# Antibody mutations at the interface with a PepSY domain-containing protein

Target, a PepSY domain-containing protein: MKTLTALFTAATLAFAANAAFAKDVQPDEVVKLVNAKTIKSLDELKAAAVAKHPGATVTDSELEDEYGRYIYKVELRDAQNVEWDVDLDAKTGEVLKDARDN

Starting antibody Fv (each chain numbered sequentially, with heavy-chain residues prefixed H:, light-chain residues L: and target residues unprefixed): VH: EVKLEESGGGLVQPGGSMKLSCVASRFEFSWYAMNWVRQSPEKGLEWVAQIFPSYNNSATHYAESVKGRFTISRDDSKSSVYLQMNNLRAEDTGIYYCTGPNFKNWGQGTLVTVSA VL: DIVMTQAAPSVPVTPGESVSISCRSSKSLLTSSGNTFLYWFLQRPGQSPQLLIYRLSRRNSGVPDRFSGSGSGTAFTLRISRVEAEDVGVYYCMQDLELPLTFGAGTKLELK

Predicted starting complex, target first:
């Protein structure tokens, strides 16, 4: 019982730690990361996201830093008024998430 | 951080013409749809026109009250959207705002007064 | 055209109290995807409208959590808890389901 509490506490801290580590990347730092080729250009990443939903418009985007793993998040709205979240690995351009946003 | 600045408003006689401009900074303008919205005491907030990005064929849409008289356009190299207004009427008087996607960003507005 | 109706032209409030502002649409703003395309704006005197709430209940960045949106497909409520002096202004609802985009007439929040 006490041991299960300790394991639960450790798992809880791990989840909280992960949440505390994700942050939005400021615009001036985004420029530096692109110039250093640490991430792909934002035009390239947006183009990859739009390719998943041809004809959709970009409604928002942001770059998040998960301790050096950069996730580019793109919000899209298609002609049927469906909202999409497309997350990309900003270094490789790999699509990590492509889901309806309810 | 995103900044929209409208210009080109002023006093004009009925039947006259005017061109509004909106310059965007600090965002990747070419990827976003842009809108004009106007405000008057009589009609409140009123959507006027929308233009889509070039990858959506720069499609345009207009409020019925302005169709055939107003033309929205964009120049992505200048991060600018324009509203050409022809055959102006007293009912077109108001403050004209440009807005970005999801209406998250609004300019300060430019006043258009149509008066004899 | 979708008609947006804000029946109350003004709502008085005492600072520190909570208040609700109502809006109705002539057509459901809820789509089969589960999104409701209802937006709330605040316009303070002499300023441009600023987005508070998008897609029914989502707060725009920088908007305090004392602002919350809720509703059905045709009836909507903006709730402001612990009203502050800076909350004074005109509140507008808007639909972004179909063109023409349409706004309510506004509800002025007034301090008693």
């Amino acid at each position: 019982m006490k041991t299960l509490t300790a394991l639960f506490t450790a798992a809880t801290l791990a989840f909280a730690a992960n949440a505390a580590f994700a942050k939005d990347v400021q615009p001036d730092e985004v420029v530096k990361l692109v110039n250093a080729k640490t991430i792909k250009s934002l035009d390239e990443l947006k183009a990859a996201a739009v390719a998943k939903h041809p004809g959709a418009t970009v409604t928002d985007s942001e770059l998040e830093d998960e301790y050096g793993r950069y996730i580019y998040k793109v919000e899209l709205r298609d002609a049927q008024n469906v909202e999409w979240d497309v997350d990309l690995d900003a270094k490789t351009g790999e699509v990590l998430k492509d889901a309806r946003d309810n | 951080e995103v900044k929209l600045e409208e210009s080109g408003g002023g006093l004009v006689q009925p039947g006259g013409s005017m061109k509004l401009s909106c310059v965007a900074s600090r965002f990747e303008f070419s990827w976003y749809a842009m809108n004009w919205v106007r405000q008057s005491p009589e009609k409140g907030l009123e959507w006027v026109a929308q233009i889509f990005p070039s990858y959506n064929n720069s499609a345009t849409h207009y409020a019925e009250s302005v169709k055939g008289r107003f033309t929205i356009s964009r120049d992505d190299s200048k991060s600018s959207v324009y509203l050409q207004m022809n055959n102006l009427r007293a009912e077109d008087t108001g403050i004209y705002y440009c807005t970005g996607p999801n209406f998250k960003n609004w300019g300060q507005g430019t006043l258009v007064t149509v008066s004899a | 055209d979708i008609v947006m109706t804000q029946a109350a032209p003004s709502v008085p409030v005492t600072p520190g109290e909570s208040v609700s502002i109502s809006c109705r649409s002539s057509k459901s703003l809820l789509t089969s995807s589960g999104n409701t395309f209802l937006y709330w704006f605040l316009q303070r005197p002499g300023q441009s409208p600023q987005l508070l709430i998008y897609r029914l209940s989502r707060r725009n960045s920088g908007v305090p959590d004392r602002f919350s949106g809720s509703g059905s497909g045709t009836a909507f409520t903006l709730r402001i808890s612990r009203v502050e002096a800076e909350d004074v202004g005109v509140y507008y609802c808007m639909q972004d389901l179909e063109l023409p985009l349409t706004f309510g007439a506004g509800t002025k929040l007034e301090l008693k």

All structures here are computer models, and the effects on binding are predicted from them rather than measured.

## Step 1. Heavy-chain position 30

Arginine in place of H:Ser30 makes a better predicted binder than the starting design. The serine, in CDR-H1, has no stable contact with the target, whereas the longer, positively charged arginine forms a salt bridge with Asp43 on a target helix. Nearby, H:Trp31 gains contact with Val58, and H:Tyr32 with Lys46. The new charge pair probably accounts for much of the gain, and the mutation is carried forward.

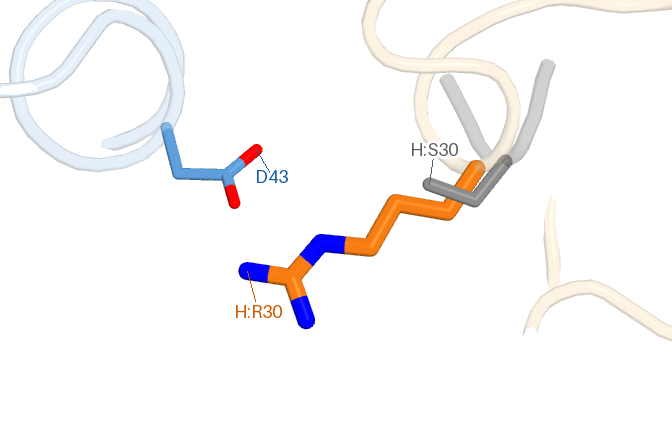
Arginine in place of H:Ser30 near Asp43, with the old side chain in gray, the new one in orange and target residues in blue. The close-ups each come from a single predicted structure, whose polar contacts are dashed; only those that persist from model to model count as bonds in the text.

## Step 2. Heavy-chain position 32 and light-chain positions 37 and 39

This step combines asparagine in place of H:Tyr32, leucine in place of L:Phe37 and phenylalanine in place of L:Tyr39. Computed binding goes down relative to the best design so far. H:Tyr32 lies against Lys46 and Val58 and hydrogen-bonds to Ser61, while asparagine makes only a hydrogen bond to the Val58 backbone. In CDR-L1, L:Phe37 rests on Arg77 and Asn81, but leucine merely grazes Arg77 and Glu83. Position 39 loses its faint contact with Arg77. Removing aromatic surface is a plausible cause, though no mutation is isolated, and none is kept.

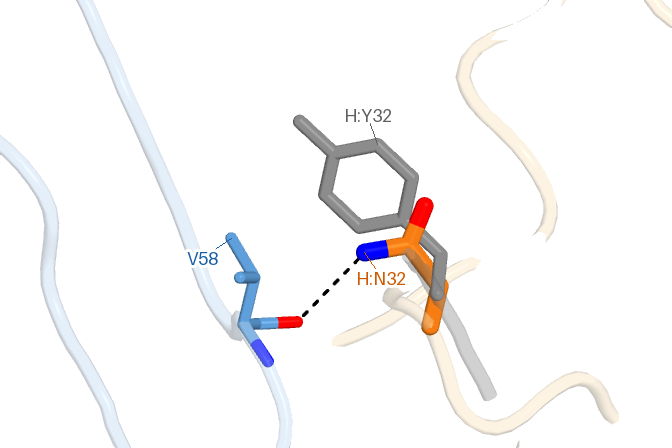
Asparagine in place of H:Tyr32 near Val58, with the old binder superimposed on the new pose.

## Step 3. Light-chain position 37

With tyrosine in place of L:Phe37, computed binding is essentially unchanged. The ring still covers Arg77 and Asn81, and the residue now also touches Glu83 and hydrogen-bonds to it and to the Asn81 backbone. L:Ser33 and L:Asn35 also bond to that backbone, but L:Asn35 gives up its bond to Asp101. The new hydrogen bonds may only repay that loss and the cost of taking polar groups out of water. Phenylalanine is retained.

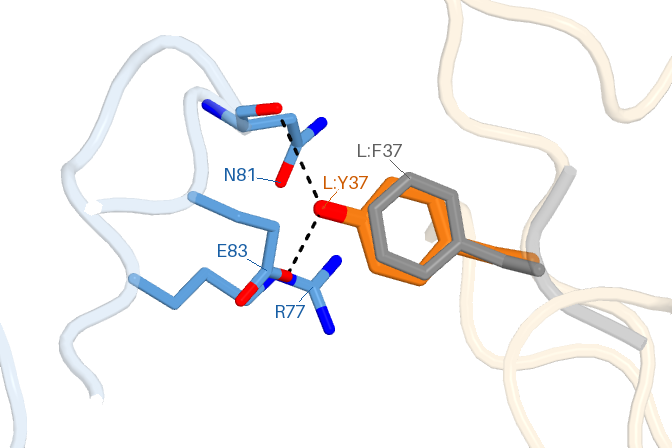
Tyrosine in place of L:Phe37, shown with Arg77, Asn81 and Glu83.

## Step 4. Position 55 of both chains and light-chain position 37

Tryptophan in place of H:Tyr55, tyrosine in place of L:Phe37 and phenylalanine in place of L:Arg55 together give a far poorer predicted binder. The variant cannot be placed reliably on the target, so only the old contacts are informative. H:Tyr55, in CDR-H2, sits against Val50 and hydrogen-bonds to the Ala56 backbone. L:Arg55, in CDR-L2, forms salt bridges with Glu83 and Asp101, which phenylalanine cannot do. Because L:Tyr37 is neutral alone, suspicion falls on the other two mutations or on the combination. The set is discarded.

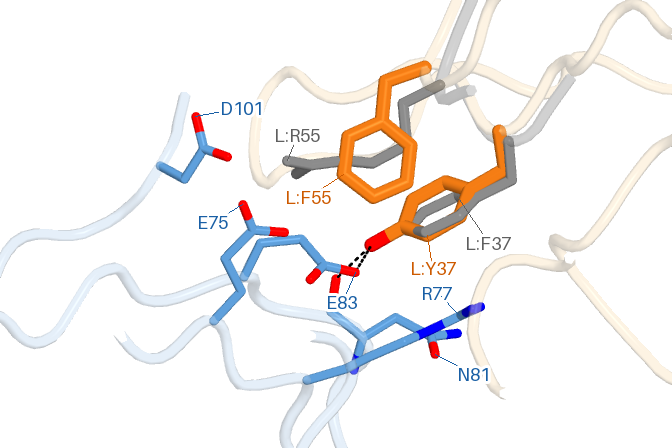
Tyrosine in place of L:Phe37 and phenylalanine in place of L:Arg55, shown with Glu75, Arg77, Asn81, Glu83 and Asp101.

## Step 5. Heavy-chain position 32 and light-chain positions 37 and 55

The next variant has tryptophan in place of H:Tyr32, threonine in place of L:Phe37 and histidine in place of L:Arg55. It is computed to be strongly unfavorable and is dropped. Its binding pose is too uncertain to assign contacts. Tryptophan may not fit the tyrosine's site by Lys46, Val58 and Ser61, and threonine offers little surface to Arg77 and Asn81. Histidine, short and mostly uncharged, is an unlikely partner for both Glu83 and Asp101.

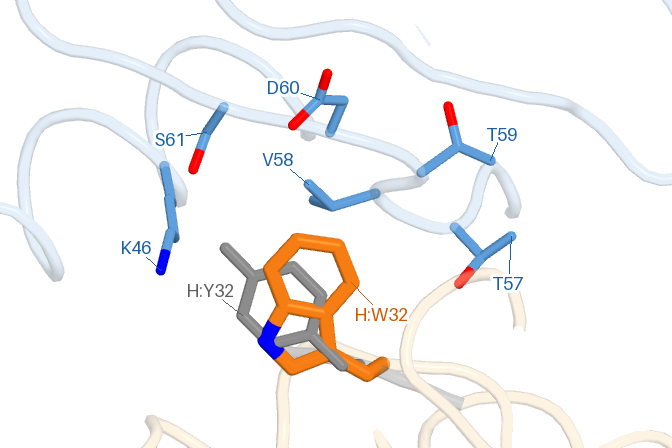
Tryptophan in place of H:Tyr32, shown with Lys46 and the stretch from Thr57 to Ser61.

## Step 6. Heavy-chain position 102

Glycine in place of H:Asn102 is computed to be unfavorable. This CDR-H3 asparagine rests against Thr59 on a target strand, and glycine leaves only a marginal contact. A salt bridge appears between L:Arg55 and Glu75 but does not make up the difference. The loss of side-chain packing, perhaps with added loop flexibility, is the likely cost, and asparagine stays.

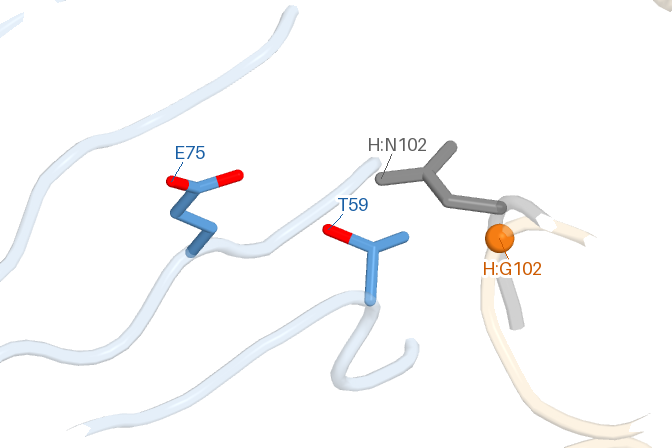
Glycine in place of H:Asn102, shown with Thr59 and Glu75.

## Step 7. Heavy-chain positions 56 and 104 and light-chain position 96

Glutamine in place of H:Asn56, glutamate in place of H:Lys104 and tyrosine in place of L:Asp96 are tested together. Computed binding goes down sharply, and none is adopted. Glutamine keeps the hydrogen bond to the Gly55 backbone and adds one to Thr57. In CDR-H3, however, the lysine's salt bridge with Asp60 gives way to two negative charges close together. In CDR-L3, tyrosine preserves the main-chain hydrogen bond to Arg77 but loses the aspartate's salt bridge. L:Arg55 also loses its salt bridge with Glu83. The disrupted charge pairing probably outweighs anything glutamine adds.

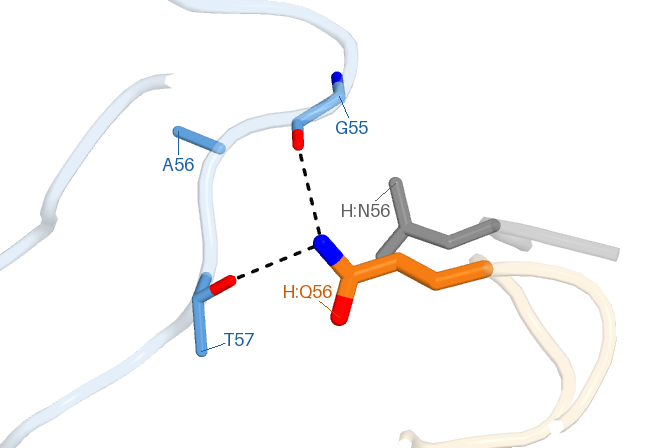
Glutamine in place of H:Asn56, shown with Gly55, Ala56 and Thr57.

## Step 8. Heavy-chain position 101

Glycine in place of H:Pro101 is computed to be about neutral. Most of this CDR-H3 residue's contact with Thr59 disappears, as does the H:Tyr32 hydrogen bond to Ser61. In exchange, H:Trp31 forms a backbone-to-backbone hydrogen bond with Val58, H:Pro53 meets Thr57 and H:Tyr55 meets Gly55. These shifts may cancel out. The best design so far keeps its proline.

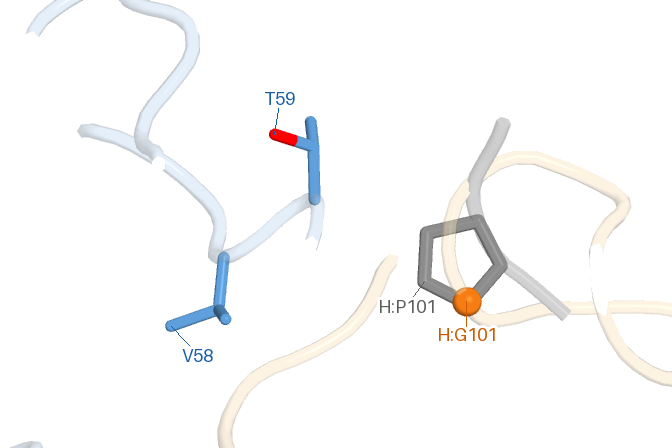
Glycine in place of H:Pro101, shown with Val58 and Thr59.

## Step 9. Light-chain position 55

Glycine in place of L:Arg55 yields a poorer predicted binder. The arginine lies along Glu83 and pairs with both Glu83 and Asp101, whereas glycine makes no lasting contact. H:Tyr32 also loses touch with Lys46. This single mutation suggests that the acidic patch favors a long, positive side chain, consistent with steps 4 and 5. Arginine is retained.

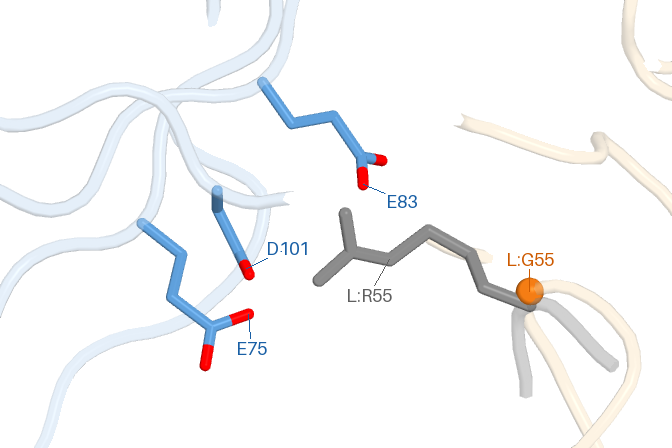
Glycine in place of L:Arg55, shown with Glu75, Glu83 and Asp101.

## Step 10. Heavy-chain positions 52 and 58 and light-chain position 60

With arginine in place of H:Phe52, tyrosine in place of H:Ser58 and histidine in place of L:Asn60, computed binding goes up. In CDR-H2, the phenylalanine simply leans on Thr57, while arginine hydrogen-bonds to this polar residue. Neither H:58 nor L:60 (in CDR-L2) engages the target consistently, before or after.

Neighboring contacts also shift. H:Glu28 gains packing against Lys46, H:Tyr32 against Thr59 and H:Pro53 against Thr57. H:Trp31 leaves Val58, and the hydrogen bonds from H:Tyr55 to Ala56 and from H:Asn56 to Gly55 are lost. Arginine makes the most direct change at the interface, but its share of the gain is not isolated. All three mutations enter the best design so far.

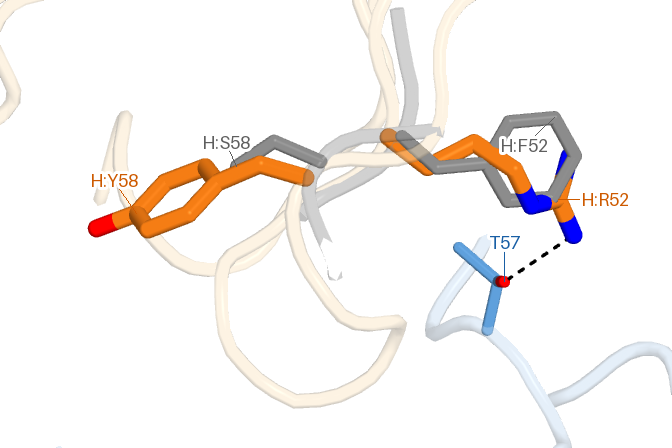
Arginine in place of H:Phe52 and tyrosine in place of H:Ser58, shown with Thr57.

## Step 11. Light-chain position 97

Tyrosine in place of L:Leu97 leaves computed binding about level with the step 10 design. The CDR-L3 leucine only brushes Arg77 and Asn81. Tyrosine hydrogen-bonds to Asn81 through its main chain, so the larger ring seems to add little of its own. The mutation is not taken up.

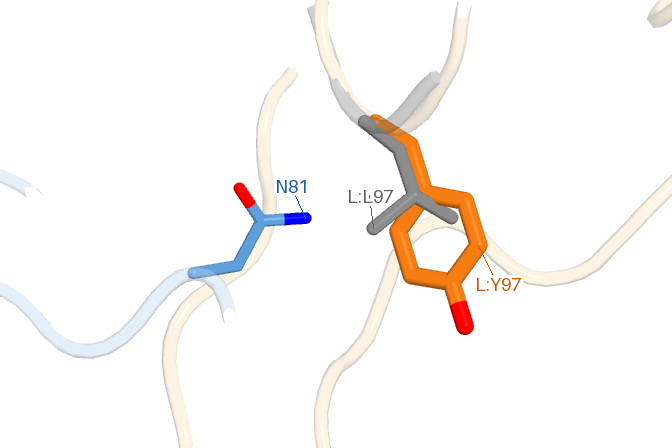
Tyrosine in place of L:Leu97 near Asn81, with the old binder superimposed on the new pose.

## Step 12. Light-chain positions 35, 58 and 96

Leucine in place of L:Asn35, valine in place of L:Arg58 and proline in place of L:Asp96 are jointly computed to be highly unfavorable. In CDR-L1, leucine touches Glu83 and Asn102 but lacks the asparagine's hydrogen bond to the Asp101 backbone. In CDR-L2, valine loses both the arginine's salt bridge with Asp101 and its hydrogen bond to the Asn102 backbone. Proline keeps the main-chain bond to Arg77 without the salt bridge. Nonpolar side chains appear ill suited to this charged surface, even with new packing between L:Leu97 and Asn81. The set is rejected.

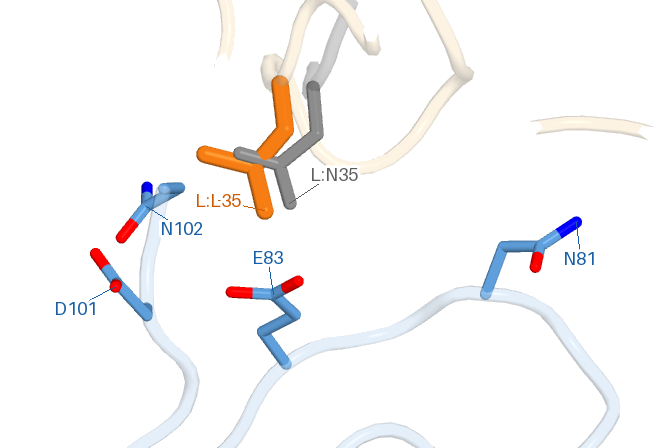
Leucine in place of L:Asn35, shown with Asn81, Glu83, Asp101 and Asn102.

## Step 13. Heavy-chain positions 32, 56 and 104

A variant carrying asparagine in place of H:Tyr32, valine in place of H:Asn56 and phenylalanine in place of H:Lys104 is a much poorer predicted binder and is set aside. The tyrosine's broad contact with Lys46 and Val58 through Ser61 shrinks to a hydrogen bond with the Val58 backbone. Valine touches Gly55 but forfeits hydrogen bonds to the Ala56 backbone and Thr57. Phenylalanine lies against Asp60, losing the lysine's salt bridge and its bond to the Thr59 backbone. H:Arg52 also releases Thr57. These losses along the strand probably outweigh the contacts recovered by H:Trp31 and H:Tyr55.

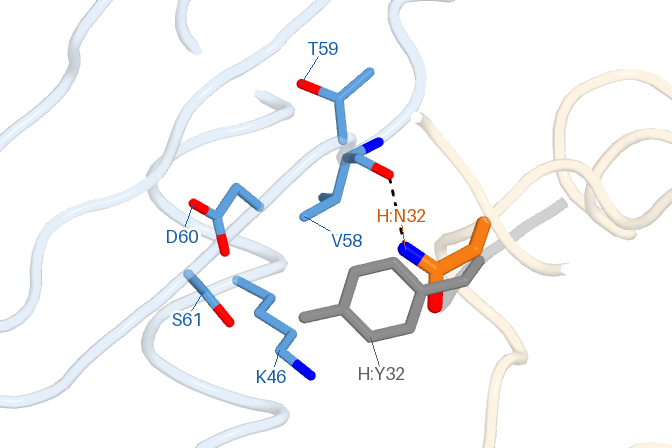
Asparagine in place of H:Tyr32, shown with Lys46, Val58, Thr59, Asp60 and Ser61.

## Step 14. Heavy-chain positions 26 and 32 and light-chain position 97

This step introduces proline in place of H:Arg26, arginine in place of H:Tyr32 and tyrosine in place of L:Leu97. Computed binding goes down steeply, and the set is not kept. H:Arg32 forms a salt bridge with Asp60 but gives up the tyrosine's extensive packing and its bond to Ser61. L:Tyr97 bonds to Asn81 as in step 11, where it is neutral. Position 26 has no persistent target contact with either residue, although proline could reshape CDR-H1, where H:Phe27 now reaches Leu42. Loss of H:Tyr32 is a likely contributor, but proline cannot be excluded.

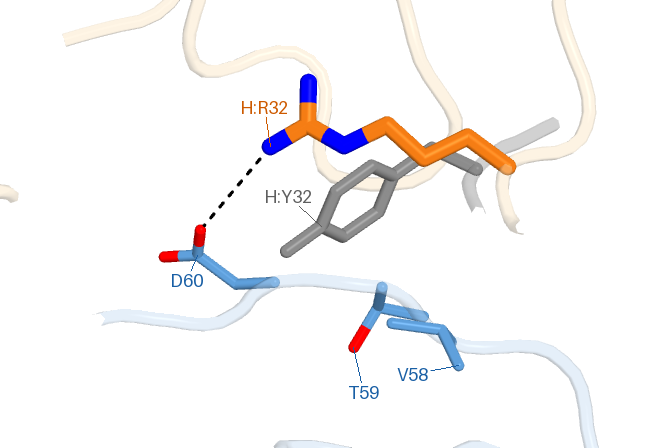
Arginine in place of H:Tyr32 near Val58, Thr59 and Asp60, with the old binder superimposed on the new pose.

## Step 15. Light-chain position 37

Aspartate in place of L:Phe37 makes a far poorer predicted binder. It gains a salt bridge with Arg77, but removes the ring that covers Arg77, Asn81 and Glu83 and puts a negative charge beside Glu83. L:Arg55 trades its salt bridge with Glu83 for one with Glu75, and L:Asn35 hydrogen-bonds to Glu83. Given that tyrosine is tolerated, this mixed-charge site appears to prefer an uncharged aromatic ring. Phenylalanine stays.

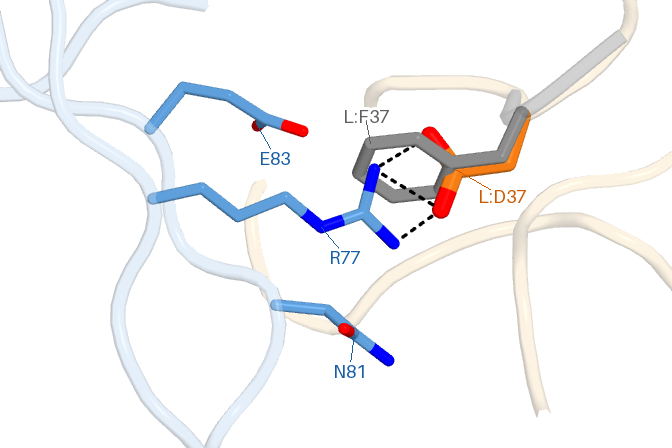
Aspartate in place of L:Phe37, shown with Arg77, Asn81 and Glu83.

## Final design and target preferences

The best design overall comes from step 10 and carries H:Arg30, H:Arg52, H:Tyr58 and L:His60. It is a far better predicted binder than the starting design, and its interface is modelled with moderate confidence.

Final sequence: VH: EVKLEESGGGLVQPGGSMKLSCVASRFEFRWYAMNWVRQSPEKGLEWVAQIRPSYNNYATHYAESVKGRFTISRDDSKSSVYLQMNNLRAEDTGIYYCTGPNFKNWGQGTLVTVSA VL: DIVMTQAAPSVPVTPGESVSISCRSSKSLLTSSGNTFLYWFLQRPGQSPQLLIYRLSRRHSGVPDRFSGSGSGTAFTLRISRVEAEDVGVYYCMQDLELPLTFGAGTKLELK

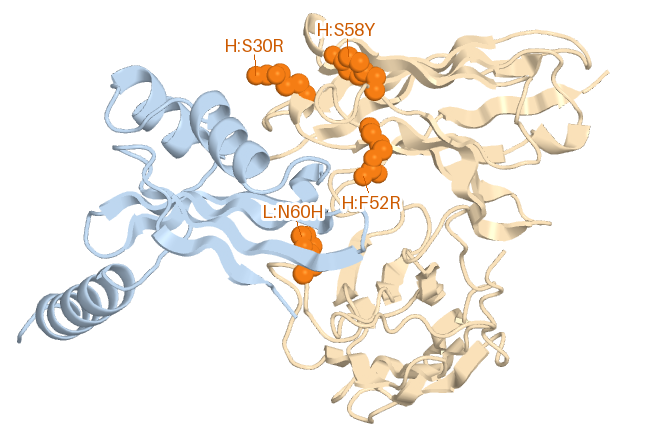
The final complex, with the target in pale blue, the binder in pale orange and side chains that differ from the start as orange spheres.

Along the target helix and the strand from Thr57 to Ser61, the predictions favor aromatic packing bordered by matched charges. H:Arg30 pairs with Asp43, and H:Lys104 with Asp60. H:Trp31 and H:Tyr55 cover the area around Val50, while H:Tyr32 spans helix and strand. H:Arg52 and H:Asn56 supply hydrogen bonds to Thr57, and H:Asn102 provides a side chain against Thr59. Of these, only H:30 and H:102 are tested singly. H:Trp31 is never mutated, and every replacement of H:Tyr32 comes in an unfavorable combination.

On the light chain, the predictions favor phenylalanine or tyrosine at L:37, over Arg77, Asn81 and Glu83, and arginine at L:55, facing Glu83 and Asp101. Combined mutations also support keeping L:Arg58 and L:Asn35 at the Asp101–Asn102 loop and L:Asp96 opposite Arg77. The changes to avoid, by these predictions, are placing acidic side chains next to Asp60 or Glu83, replacing salt-bridge partners with nonpolar residues, and giving up a well-packed aromatic ring for an isolated polar contact.